User: An arginine on a target loop meets two aspartates of a 74-residue minibinder. The target is a nucleotidyltransferase family protein from a Gammaproteobacteria bacterium.

Target: MLGGKRTDSLRGTALILAAGASVRFGSDKKDIPFANKTLLQHTVELYCTVFRKVLVVVRAPINKKVTSFPENVETVIATDARHGLSQSLRAGIVHAQKDPWIVVGLMDMPYVNVRTLENLAARMESTTAAIVRLRFKEQYGNPVGFKQECYSQLCELTGDQGARTLFHTGKFRVETLEVDDRGILIDIDTPEQLNEYRSSDS

Starting binder: SMTMEELKSEENVEFMRQYIKAYAKGQKAAGKPIDKEKLLEILKDVLEDEFDDYRASGESDAFMKKLIKKYINE

The two are predicted to dock like this:
Amino acid sequence: MLGGKRTDSLRGTALILAAGASVRFGSDKKDIPFANKTLLQHTVELYCTVFRKVLVVVRAPINKKVTSFPENVETVIATDARHGLSQSLRAGIVHAQKDPWIVVGLMDMPYVNVRTLENLAARMESTTAAIVRLRFKEQYGNPVGFKQECYSQLCELTGDQGARTLFHTGKFRVETLEVDDRGILIDIDTPEQLNEYRSSDS
Amino acid sequence: SMTMEELKSEENVEFMRQYIKAYAKGQKAAGKPIDKEKLLEILKDVLEDEFDDYRASGESDAFMKKLIKKYINE
């Protein structure tokens, strides 16, 4: 008995943005310990449970002797990432531009529920909307789904413009997916924040 | 400080090769020309970010220019 849509039938790609902070001014966020892995590894593996193809956008080559990823992961080096979030997004879209849709997630948001990712991916397969946003108790969060018709506009963003720039242009129909998942609102910037959330959950 | 021997190690050359190839691919996809002088400055910046003991010099610049020439069309 086959129930529901299988993940290997999903035609879209998860695009994880991990090219953010410069190490010149602090610890590298991607290397923050998270359980027995790094924050980066944990978040990427989370998306790998749902998506057949995962692209991870980094600012520099990853040392594969230290950091391993599942086989369905490809790393993308954003050579202009210092010039803003827009450059990281463009680098990822270049590698996914033939895919009918993408889900753009953030490396520093490890608490998004697997069920939320499954529901978003399923909606991207069925919706006629160009953009799907997640909402929890009146607050919008991440990740966000984008149809291929958005890619050219996403690639034209500059500086620190994020993908949210497209939500209010009037060019793309935006659909909201309600989720019971506060994890779409939780980002980790420091190891201390990770400890804070762990303590509050107990 | 990072020595020229360390910079020229197999691991660090592979790091720079991957970066150079990613730059070329990105420029081609965007319909933009290759700018080798800009790439050199970008590469120096990324090395400074990723390696605590890296410091730019005339010798390291010359080496990186050779790598750019070697790998930009690979």

What else forms the interface?

Advisor: Besides that arginine, Arg82, the binder's third helix meets target Arg59 and Ala60. Its second helix runs across target Pro61, Ile77, Thr79, Val94 and His95. All structures and binding effects here are computed, not measured.

User: Binder Glu50 forms a salt bridge with target Arg59 and rests against Ala60. What does Glu50Leu do?

Advisor: Predicted binding is reduced. Leucine only grazes those residues, probably giving up the charge pair without good packing in return.

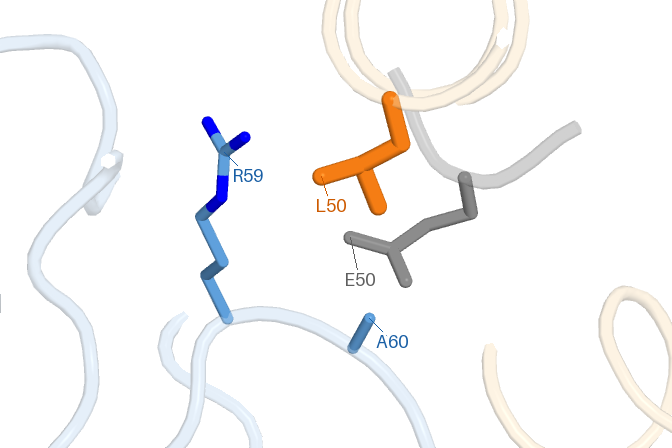
Glu50Leu beside target Arg59 and Ala60, with the old side chain gray, the new one orange and target residues blue. Only one of the repeated predictions is pictured each time, with dashes for its possible hydrogen bonds; a bond that most other predictions lack is treated as absent in the text.

User: Binder Asp49 pairs with target Arg82. What about Asp49Glu?

Advisor: It is predicted to be neutral, so Asp49 stays. The longer acid pairs with target Arg59 instead, apparently an even trade.

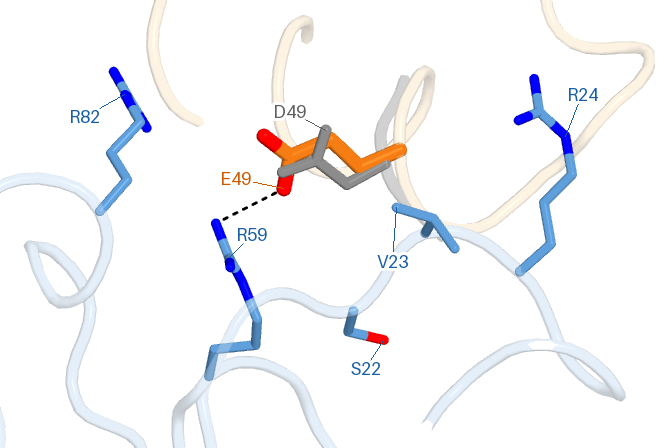
Asp49Glu with target residues including Arg59 and Arg82.

User: Binder Asp45 lies against target Arg82, with a backbone hydrogen bond between them. And Asp45Ala?

Advisor: The calculation disfavors it and cannot place the binder reliably. An acid plausibly helps hold the arginine, though no dependable structure confirms this.

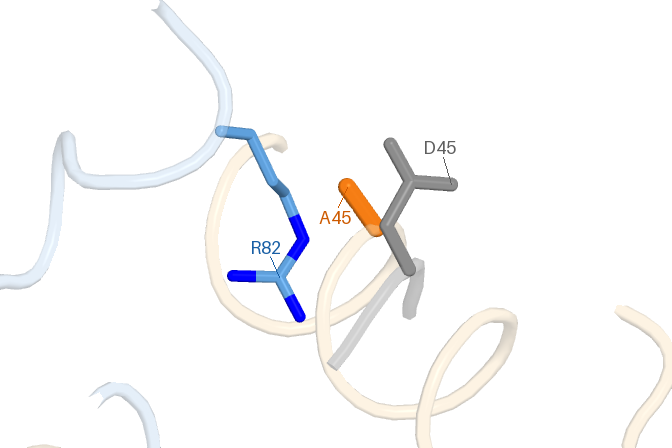
Asp45Ala with target Arg82.

User: Binder Lys38, in the third helix, has no consistent target contact. How does Lys38Tyr fare?

Advisor: Predicted binding is improved, making this mutant the current lead. Tyrosine hydrogen-bonds to target His83, while binder Asp45 gains a salt bridge with target Arg82 and binder Val46 meets target Ala60. A polar ring may help seat this helix.

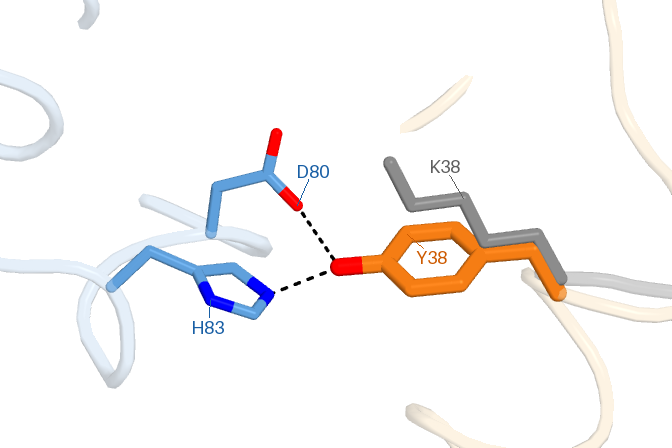
Lys38Tyr with target Asp80 and His83.

User: In the second helix, binder Tyr19 contacts target Ile77 and Thr79, hydrogen-bonding to the latter's backbone, and binder Tyr23 also touches Thr79. What of Tyr19Phe/Tyr23Phe?

Advisor: The predicted effect is negative. Both rings still pack, but the hydrogen bond disappears. Losing Tyr19's hydroxyl is a likely cause, though the mutations are not separated.

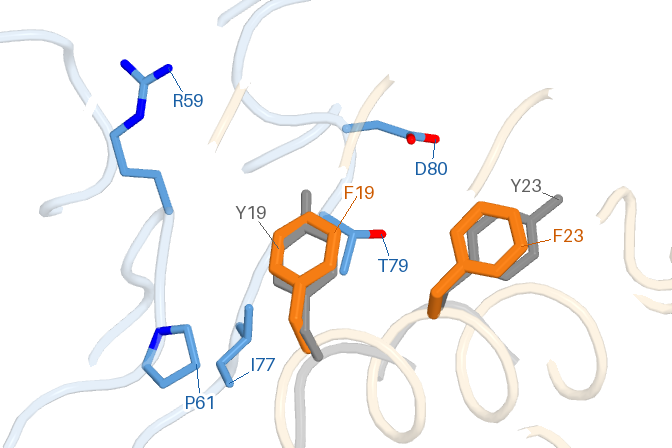
Tyr19Phe/Tyr23Phe with target residues including Pro61, Ile77 and Thr79.

User: Binder Phe15 covers target Ala60 and Pro61, and binder Lys32, in a loop, sits near the like-charged target Arg90. What happens with Phe15Leu/Lys32His?

Advisor: Predicted binding is greatly reduced, and the binder's placement becomes uncertain. Leucine may cover the proline less well than a flat ring, but either mutation could be responsible.

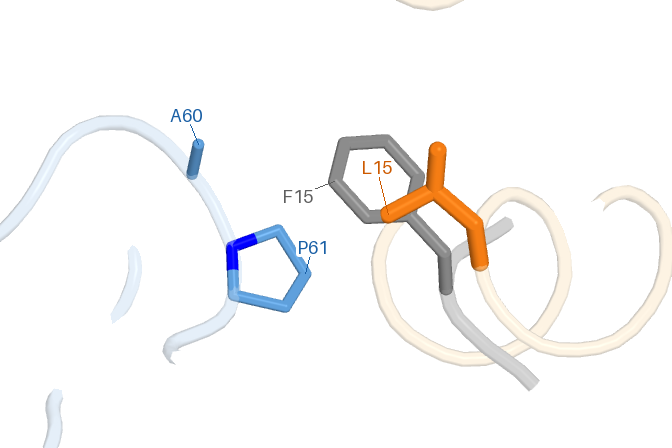
Phe15Leu with target Ala60 and Pro61.

User: Binder Ala22 sits against target Ile77, while binder Glu50 contacts target Arg59 and Ala60, near the like-charged Asp28. And Ala22Val/Glu50Ala?

Advisor: This pair is strongly disfavored by the calculation, with no trustworthy arrangement of the complex. Valine might crowd Ile77, and alanine at 50 can neither pair with Arg59 nor offer much surface.

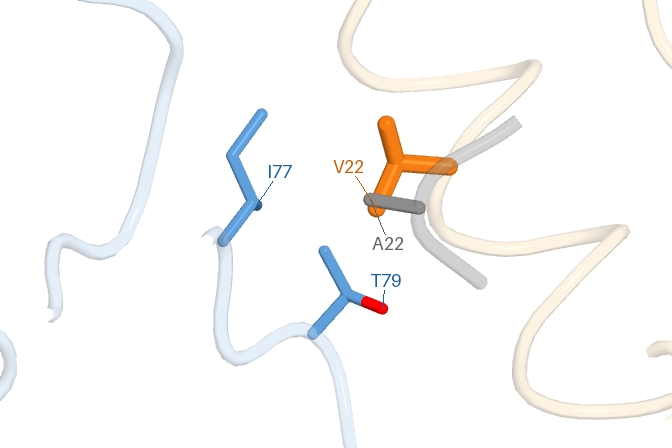
Ala22Val with target Ile77 and Thr79.

User: Binder Lys25 lies along target His95 and hydrogen-bonds to it. What if it changes along with Glu50, Arg59's partner, in Lys25Glu/Glu50Tyr?

Advisor: Predicted binding is essentially unchanged, and the current lead stands. Glu25 hardly reaches target His95, while Tyr50 rests on target Ala60. The salt bridge at 50 thus seems dispensable here, perhaps because the ring packs well and removes repulsion from target Asp28.

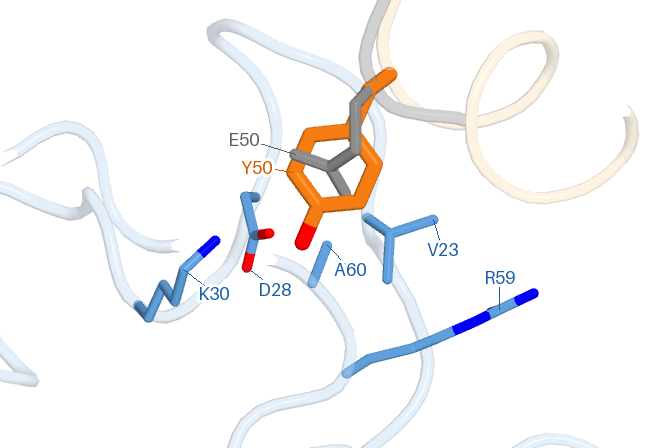
Glu50Tyr with target residues including Asp28, Arg59 and Ala60.

User: Phe15Leu/Ala22Ile alters the binder's contacts with target Ala60, Pro61 and Ile77. What is the result?

Advisor: It is predicted to be highly deleterious, leaving the binding geometry in doubt. Each mutant that shrinks Phe15 or enlarges Ala22 fares badly, suggesting a close fit, although neither change appears alone.

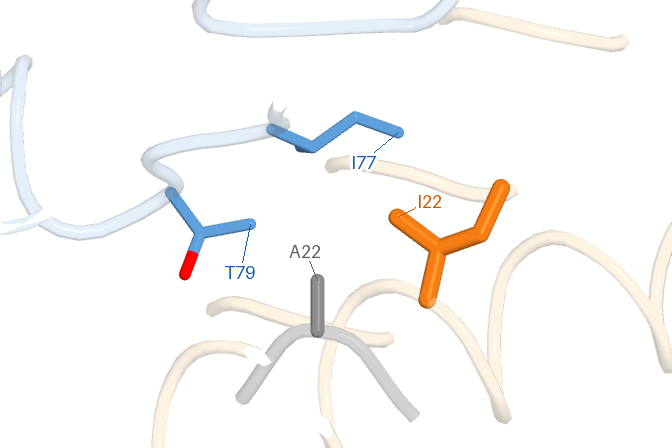
Ala22Ile with target Ile77 and Thr79.

User: Neither Lys21 nor Gly26, in the binder's second helix, touches the target steadily. What does Lys21Arg/Gly26Asn do?

Advisor: The predicted effect is positive, and both mutations enter the current lead. Asn26 hydrogen-bonds to target Thr79, His95 and the backbone of Ile77. The binder shifts, and its Lys25 loses the hydrogen bond to His95. Arg21 still has no stable contact, so the amide, both donor and acceptor, is the likelier contributor.

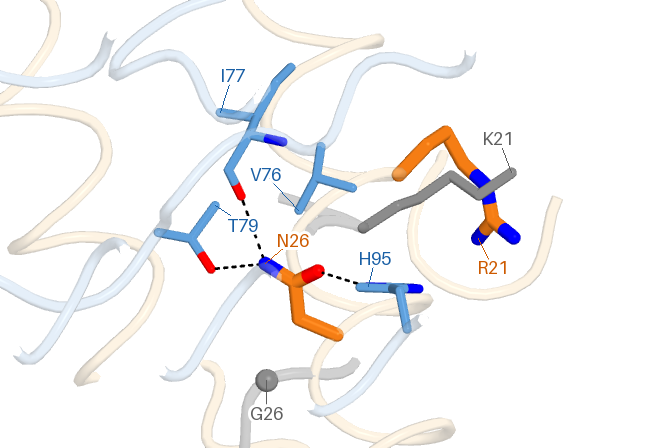
Lys21Arg/Gly26Asn with target Val76, Ile77, Thr79 and His95.

User: Binder Ala29 now touches target Val94 and has a backbone hydrogen bond with Gln97. Binder Tyr38 now bonds to the backbone of target Ala81. How about Ala29Leu/Tyr38His?

Advisor: The calculation favors this mutant, which becomes the current lead. Leu29 spans target Val94 and His95, and His38 hydrogen-bonds to target Asp80. Broader nonpolar contact and the new polar partner could both contribute.

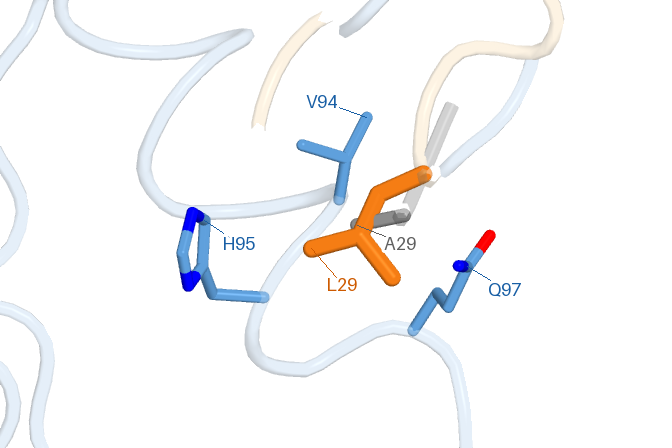
Ala29Leu with target Val94, His95 and Gln97.

User: Binder Glu11 now just brushes target Asn63, and binder Leu29 covers target Val94 and His95. And Glu11Gln/Leu29Ile?

Advisor: Predicted binding is reduced. Gln11 makes no lasting contact, and Ile29 keeps leucine's partners, so the contacts explain little. Isoleucine's branching near the backbone may suit the helix less well.

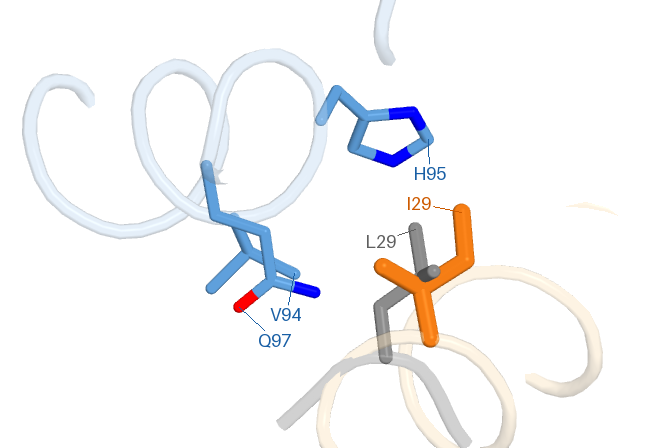
Leu29Ile with target Val94, His95 and Gln97.

User: Binder Asn26 hydrogen-bonds to target Ile77, Thr79 and His95, and binder Asp45 pairs with target Arg82. What follows from Asn26Leu/Asp45Gly?

Advisor: The predicted effect is strongly negative. Leu26 lies against target Ala91 and Val94 instead, Gly45 scarcely meets Arg82, and binder Tyr19, Lys25 and Val46 lose packing contacts. Removing polar anchors from both helices probably loosens the whole interface.

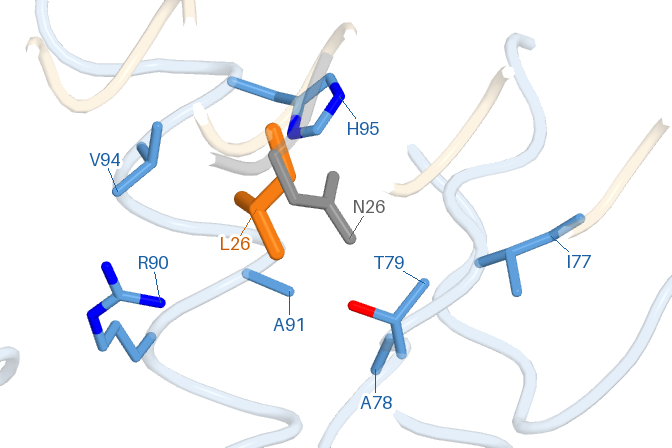
Asn26Leu with target residues including Ile77, Thr79, Ala91, Val94 and His95.

User: Binder Tyr19 spans target Pro61, Ile77 and Thr79, bonding to the latter's backbone, while binder Val46 touches target Ala60. What about Tyr19Ala/Val46Ile?

Advisor: It is predicted to be deleterious. Ala19 retains only Pro61, and Ile46 makes glancing contacts. Binder Tyr23 and Asn26 also lose their hold on target Thr79, suggesting that the large ring helps position its neighbors.

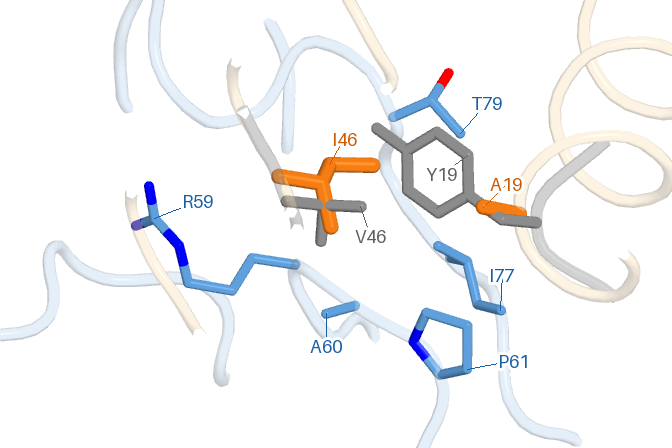
Tyr19Ala/Val46Ile with target Arg59, Ala60, Pro61, Ile77 and Thr79.

User: Binder Leu29 rests on target Val94 and His95, while binder Leu43 has no regular target partner. How does Leu29Ala/Leu43Met compare?

Advisor: The calculation disfavors it. Ala29 keeps Val94 and regains the backbone bond with target Gln97 but loses His95, and Met43 finds no steady partner. This supports leucine at 29, though methionine could also disturb the binder itself.

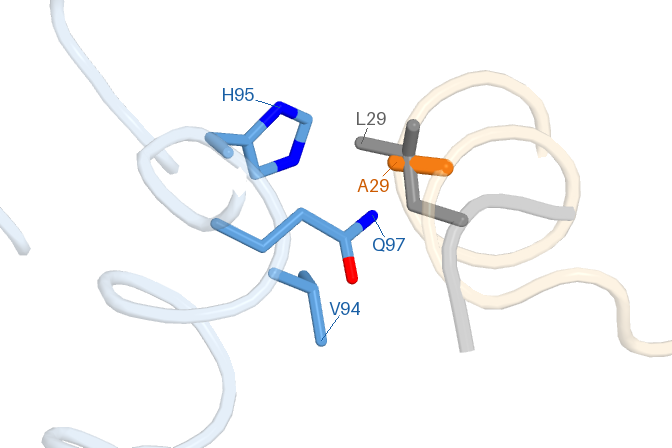
Leu29Ala with target Val94, His95 and Gln97.

User: Which design comes out best overall?

Advisor: The one carrying Lys21Arg/Gly26Asn/Ala29Leu/Lys38His. Its predicted binding is greatly improved over the start, and its interface is modelled with confidence.

Final binder: SMTMEELKSEENVEFMRQYIRAYAKNQKLAGKPIDKEHLLEILKDVLEDEFDDYRASGESDAFMKKLIKKYINE

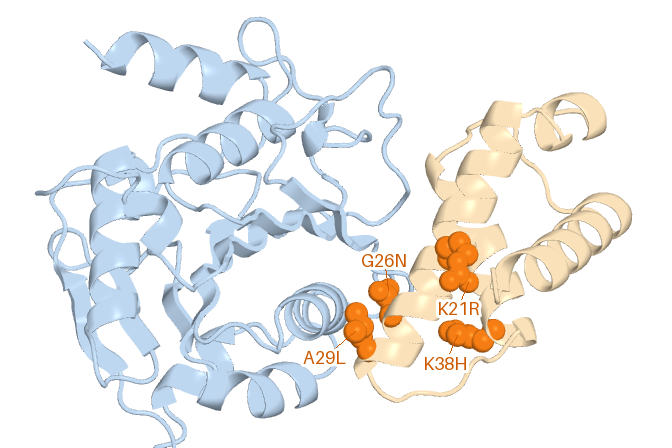
The final complex, with the target pale blue, the binder pale orange and side chains that differ from the start as orange spheres.

User: What does this target want from a binder?

Advisor: On the binder's second helix, the predictions favor Phe15 over target Ala60 and Pro61, Tyr19 packing and hydrogen-bonding at target Thr79, and a small Ala22 against target Ile77. They also favor Asn26 bonding to target Ile77, Thr79 and His95, and Leu29 covering target Val94 and His95.

On the third helix, they favor a polar ring at 38 near target Asp80 and aspartate at 45 for target Arg82. Either acid serves at 49, and position 50 takes glutamate or possibly tyrosine.

They argue against removing the acid at 45 or placing leucine at 50. Less certainly, since these mutations come in pairs, they discourage shrinking 15, 19 or 29, enlarging 22, dropping the tyrosine hydroxyls, or making 26 nonpolar.